The target was a DUF5666 domain-containing protein from a Dehalococcoidia bacterium. Its binding site comprised a β-strand and a nearby helix, and the binder was a 120-residue nanobody.

Target sequence: MSIVAVALIFGSYCGGDSGETGVSEGVFEGLITSVEVRTLLDLESIEVTDDAGTSLVFHAGGQRFVEFTPSHVREHMLQGLGVIVTYRKLDDGTLYIVTIRDRPR

Starting nanobody: QVQLQESGGGLVQPGGSLRLSCAASGSISEEAEEGWYRQAPGKQREQVATIQEDMPMSYADSVKGRFTISRDNAKNTVYLQMNSLKPEDTAVYYCNADDDRREEKWRISWGQGTQVTVSS

Numbering runs sequentially along each chain, not by an antibody scheme, and all mutations were in the nanobody. Its CDR3 initially paired with the target's strand at Thr33, Val35 and Val37, and reached the helix at Arg74, Met77 and Leu78. Every structure and binding effect here was computed, not measured.

## Step 1: D99Y and E104T

In CDR3, Asp99 had no steady target contact, while Glu104 made a backbone hydrogen bond with the target's Val37. Predicted affinity rose, and this became the working design. Thr104 kept the bond and also packed against Val37, plausibly because β-branched residues suit strands. Tyr99 found no steady partner, though its contribution could not be excluded.

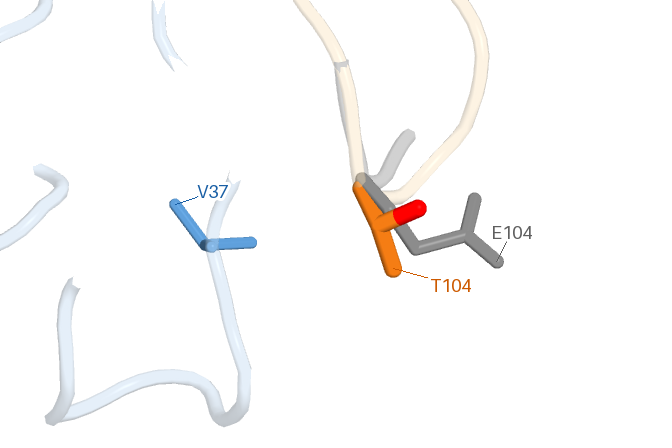
E104T beside target Val37, with the old side chain gray, the new one orange and the target blue. Only one of the repeated predictions is pictured each time, with dashes for its possible hydrogen bonds; only those that persist from model to model count as bonds in the text.

## Step 2: K105M and W106F

Lys105 only grazed the target's strand. Trp106 hydrogen-bonded through the backbone to Ser34 and Val35 and packed against Val35, Val37, Pro70, Arg74 and Met77. The calculation strongly disfavored the pair. No reliable pose emerged, perhaps because the smaller ring bridged strand and helix less well.

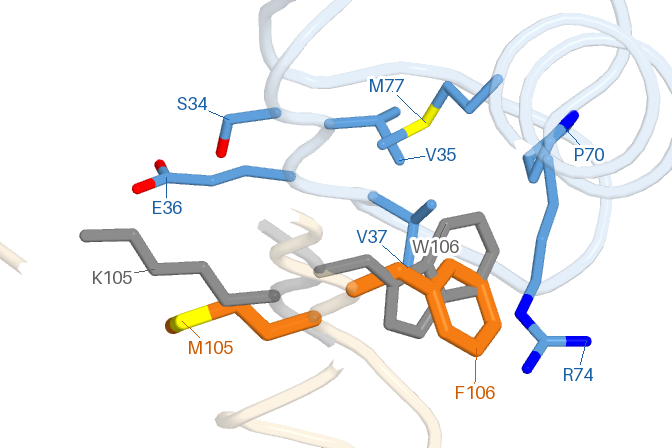
W106F and K105M with target Ser34 to Val37, Pro70, Arg74 and Met77.

## Step 3: T104E and I108E

Thr104 lay against the target's Val37, while Ile108 paired with the Thr33 backbone and packed on Met77 and Leu78. Predicted affinity fell sharply, and the binder could not be placed with confidence. Glu104 merely restored the starting residue, so the likelier cause was Glu108, a charge against a hydrophobic patch.

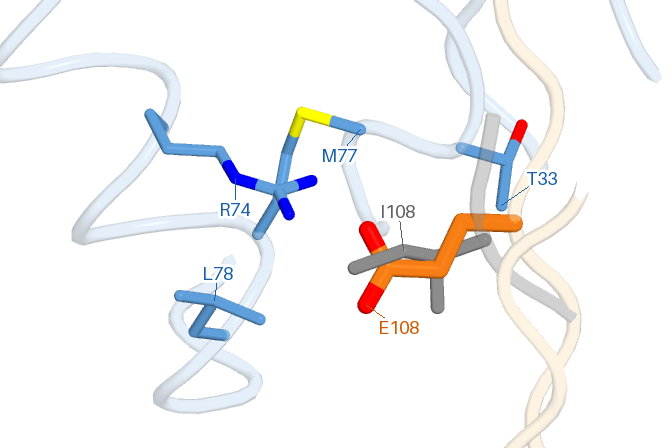
I108E, laid onto the earlier pose, near target Thr33, Met77 and Leu78.

## Step 4: E103I and R107E

Glu103 had no steady partner. Arg107 packed on the target's Ser34 and, in the starting design, had formed a salt bridge with Glu47. These mutations were predicted to weaken binding. Both new residues only brushed the target, and framework Trp110 lost its packing on Leu78. Repulsion between Glu107 and the target's Glu47 may have contributed.

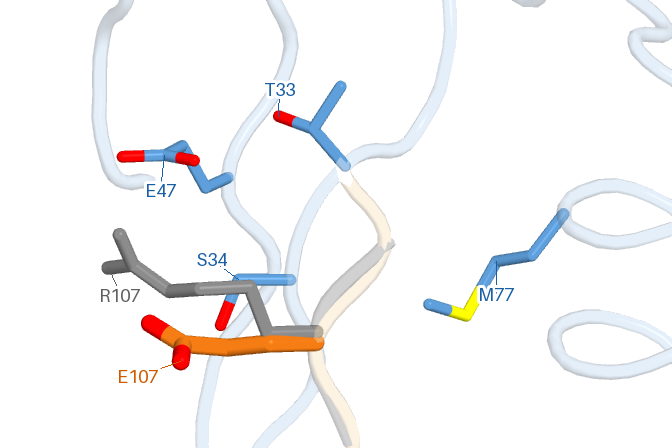
R107E with target Thr33, Ser34, Glu47 and Met77.

## Step 5: E103F and W106D

This step replaced the unengaged Glu103 together with Trp106, which spanned the target's strand and helix. Binding was predicted to weaken greatly, and the model settled on no convincing complex. A short, charged aspartate presumably could not replace the indole against the target's valines and Met77.

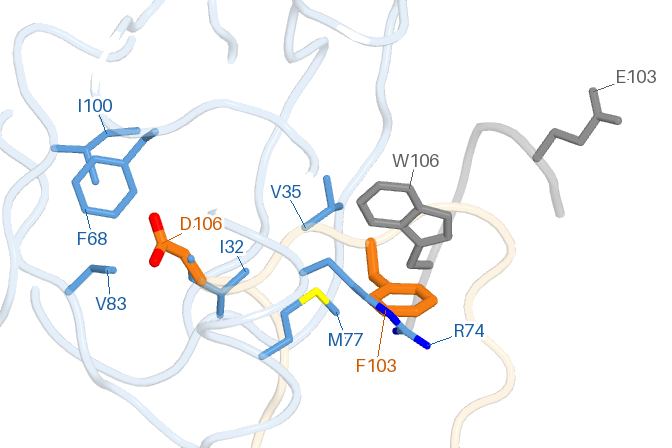
W106D and E103F, laid onto the earlier pose, with target residues including Val35, Arg74 and Met77.

## Step 6: R101K and W106I

Arg101 sat near the target's like-charged Arg74, and Trp106 lay between Val35 and Met77. The combination was heavily disfavored by the calculation, leaving the binding mode unresolved. Since lysine preserved the charge at 101, the result suggested that a hydrophobic side chain at 106 was not enough without tryptophan's size and shape.

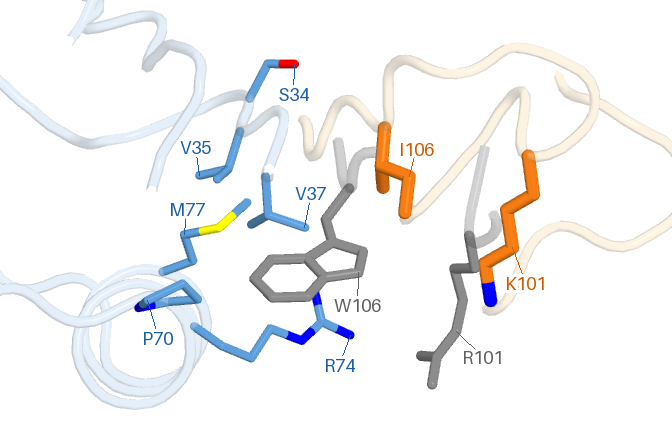
W106I and R101K, laid onto the earlier pose, near target Val35, Val37, Arg74 and Met77.

## Step 7: D98E and T104F

Asp98 formed a salt bridge with the target's Arg74, and Thr104 rested on Val37. Predicted affinity fell. Phe104 kept threonine's contacts, but Glu98 only skimmed Arg74 and Leu78, and Trp106 lost touch with Pro70. Losing the salt bridge may have mattered, although either mutation could have disturbed the loop.

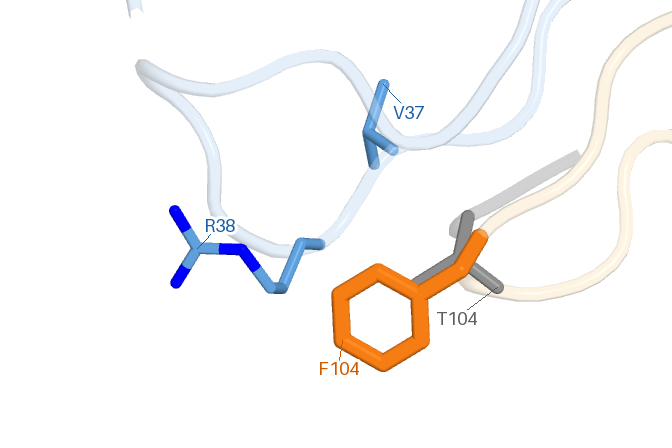
T104F beside target Val37 and Arg38.

## Step 8: T104I and W106H

Both Thr104 and Trp106 were bonded to the target's strand and packed on Val37. The calculation put this variant far behind the working design and gave no trustworthy pose. Histidine keeps an aromatic ring, but is smaller and more polar than tryptophan, and probably covered the hydrophobic surface poorly.

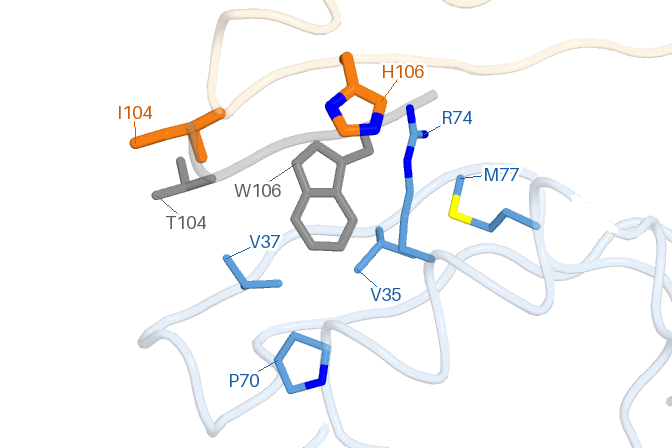
W106H and T104I, laid onto the earlier pose, with target Val35, Val37, Pro70, Arg74 and Met77.

## Step 9: T104I and I108V

Thr104 contacted the target's Val37, and Ile108 reached Thr33, Met77 and Leu78. Predicted affinity was essentially unchanged, so the working design stayed. Ile104 reproduced threonine's contacts, pointing to histidine as the previous step's problem. Val108 no longer reached Leu78, but new packing of the binder's Asp98 on Leu78 and Trp110 on Gly80 may have compensated.

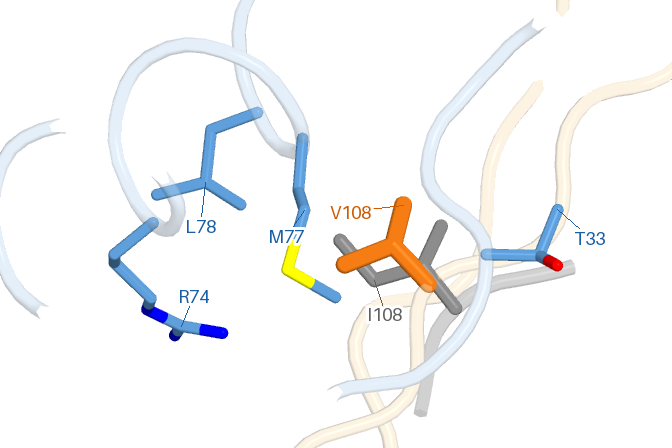
I108V with target Thr33, Arg74, Met77 and Leu78.

## Step 10: W106E and R107H

Trp106 lay across the target's strand and helix, and its neighbor Arg107 leaned on Ser34. A steep fall in predicted affinity followed, with no dependable placement of the binder. The loss of the indole's broad surface was again the probable cause, though His107 was not tested separately.

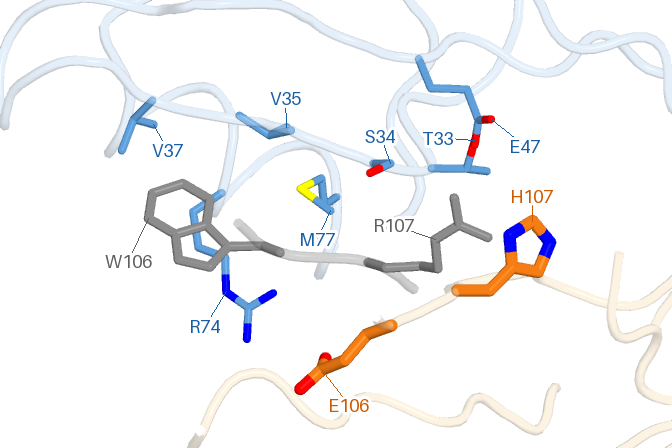
W106E and R107H, laid onto the earlier pose, near target Ser34, Val35, Glu47 and Met77.

## Step 11: D98E and R107I

Asp98 paired with the target's Arg74, while Arg107 packed on Ser34. The calculation neither favored nor disfavored the pair, and it was not kept. The pose shifted, and this time Glu98 held the salt bridge and packed on Arg74. Ile107 hardly met Ser34, and Trp106 lost its Ser34 and Pro70 contacts, so gains and losses may have canceled.

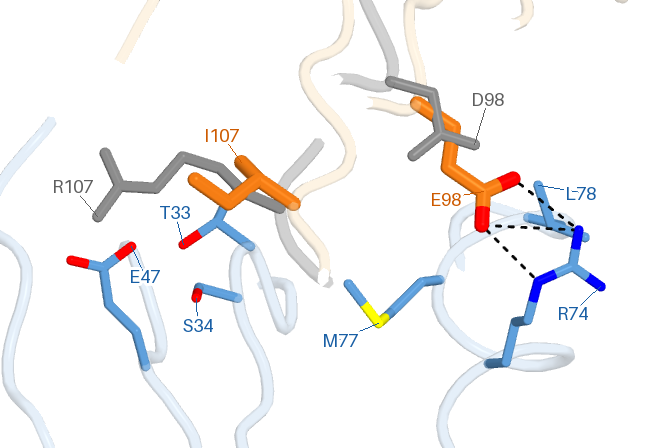
R107I and D98E with target Ser34, Glu47, Arg74 and Leu78.

## Step 12: T104A and I108T

Thr104 packed on the target's Val37, and Ile108 on Met77 and Leu78. The calculation disfavored this variant. The backbone bonds survived, but Ala104 no longer packed on Val37, and both Thr108 and Trp110 lost Leu78. New contacts with the target's Thr33 and Gly80 apparently did not repay the lost hydrophobic packing.

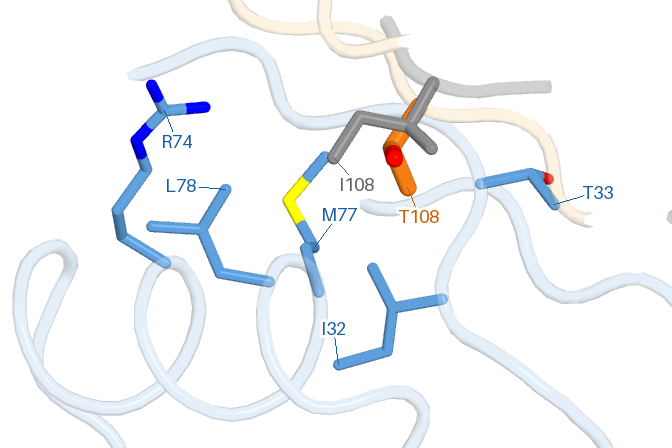
I108T with target Ile32, Thr33, Met77 and Leu78.

## Step 13: M55G and D100Q

Neither Met55 in CDR2 nor Asp100 in CDR3 touched the target steadily. The mutations were predicted to strengthen binding, and both entered the working design. Gln100 hydrogen-bonded to the target's Arg74 and packed against it, perhaps thanks to its longer reach. Gly55 made no lasting contact, but an indirect effect remained possible.

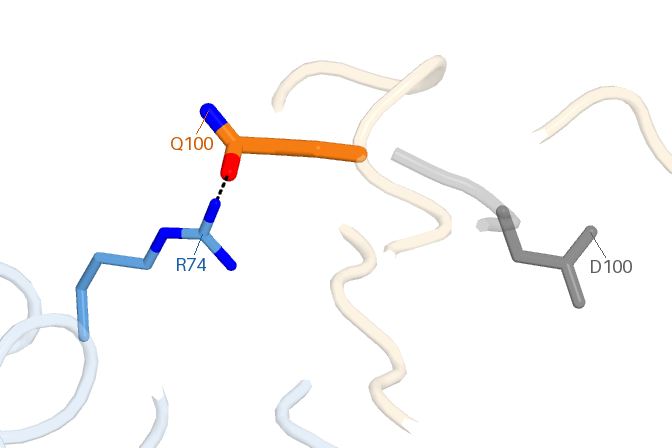
D100Q beside target Arg74, with the old binder laid onto the new pose.

## Step 14: W106F and R107L

Trp106 still spanned strand and helix, and Arg107 now both packed on the target's Ser34 and formed a salt bridge with Glu47. Predicted affinity dropped a long way. Phe106 kept all of tryptophan's contacts except Pro70, Leu107 lost the salt bridge, and Trp110 lost its hydrogen bond to Met77. Because isoleucine had been tolerated at 107, the smaller ring at 106 seemed the main liability.

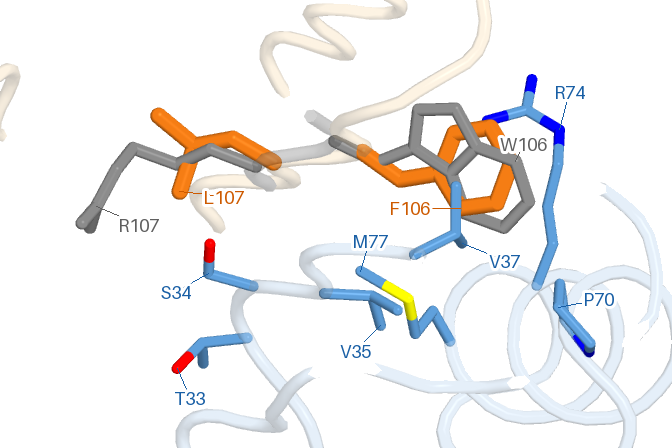
W106F and R107L with target Ser34, Val35, Val37, Pro70, Arg74 and Met77.

## Step 15: E53S and D98L

Glu53 in CDR2 had no steady contact, whereas Asp98 held the salt bridge to the target's Arg74. The calculation favored the pair, making it the new working design. Ser53 stayed out of contact, but Leu98 packed on Arg74, Met77 and Leu78. The binder's Glu33 took over the salt bridge and, with framework Tyr37, also packed on Leu78. The likely gain was better coverage of the helix with Arg74 still paired.

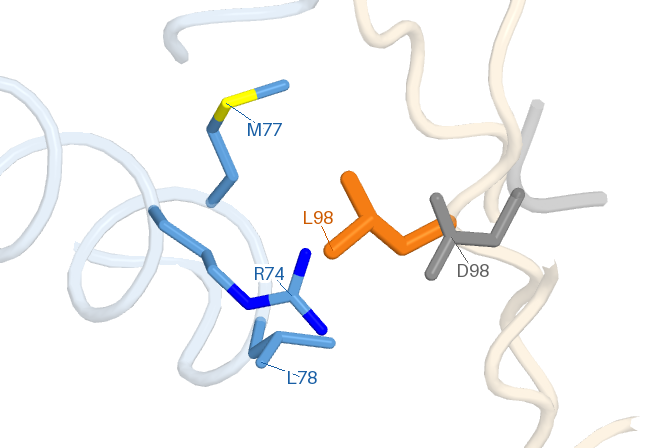
D98L against target Arg74, Met77 and Leu78.

## Step 16: E31V and W106E

Glu31 in CDR1 had no steady partner. Trp106 retained its backbone bonds and now packed only on the target's Val35. Binding was predicted to be far weaker. Val31 stayed unengaged, while Glu106 kept the backbone bonds but traded Val35 packing for a salt bridge with Arg74. The binder's Glu33 lost Arg74 and Leu78, and Asn96 its bond to Leu78, suggesting that Glu106 displaced an existing interaction.

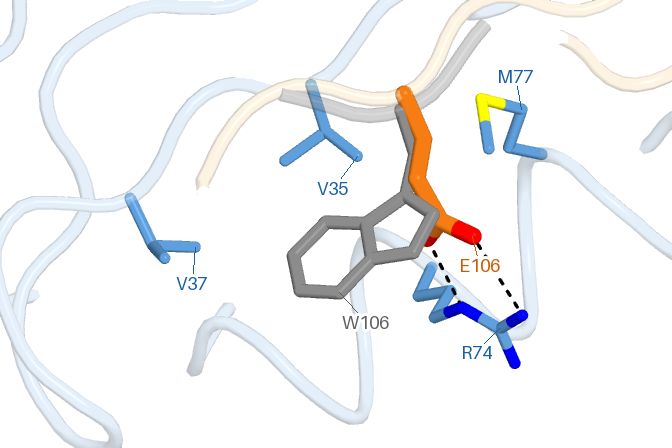
W106E with target Val35, Val37, Arg74 and Met77.

## What the target wants

The best design came from step 15 and carried E53S, M55G, D98L, D99Y, D100Q and E104T. Its modelled interface was confident, and its predicted affinity far exceeded that of the start.

Final nanobody: QVQLQESGGGLVQPGGSLRLSCAASGSISEEAEEGWYRQAPGKQREQVATIQSDGPMSYADSVKGRFTISRDNAKNTVYLQMNSLKPEDTAVYYCNALYQRRETKWRISWGQGTQVTVSS

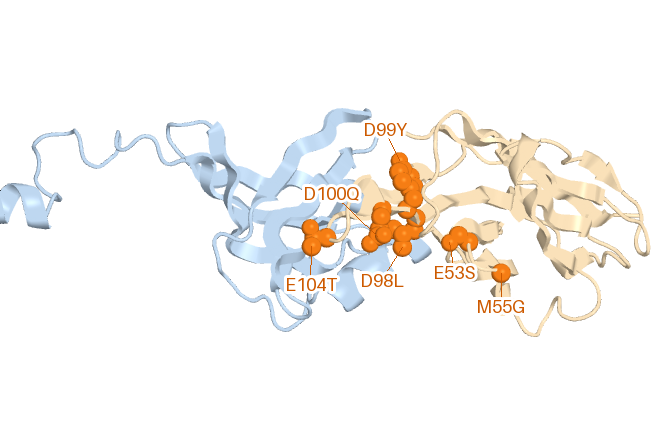
The final complex, with the target pale blue, the binder pale orange and the mutated side chains as orange spheres.

The predictions favor a CDR3 whose positions 104, 106 and 108 pair through the backbone with the target's Val37, Val35 and Thr33. They favor threonine or isoleucine at 104, tryptophan at 106, and isoleucine or valine at 108. On the helix, they favor hydrophobic cover for Met77 and Leu78, supplied by Leu98 and Ile108, with Tyr37 and Trp110 also on Leu78.

Around that core, the modelled salt bridges join binder Glu33 to target Arg74, Arg102 to Glu36, and Arg107 to Glu47, though the last appeared dispensable. Gln100's contact with Arg74 did not persist in the final model.

Above all, the predictions argue against replacing Trp106: every variant without it fared far worse, although each carried a second mutation. With the same caveat, they discourage polar or charged residues at 108, an acid at 107, and alanine or phenylalanine at 104.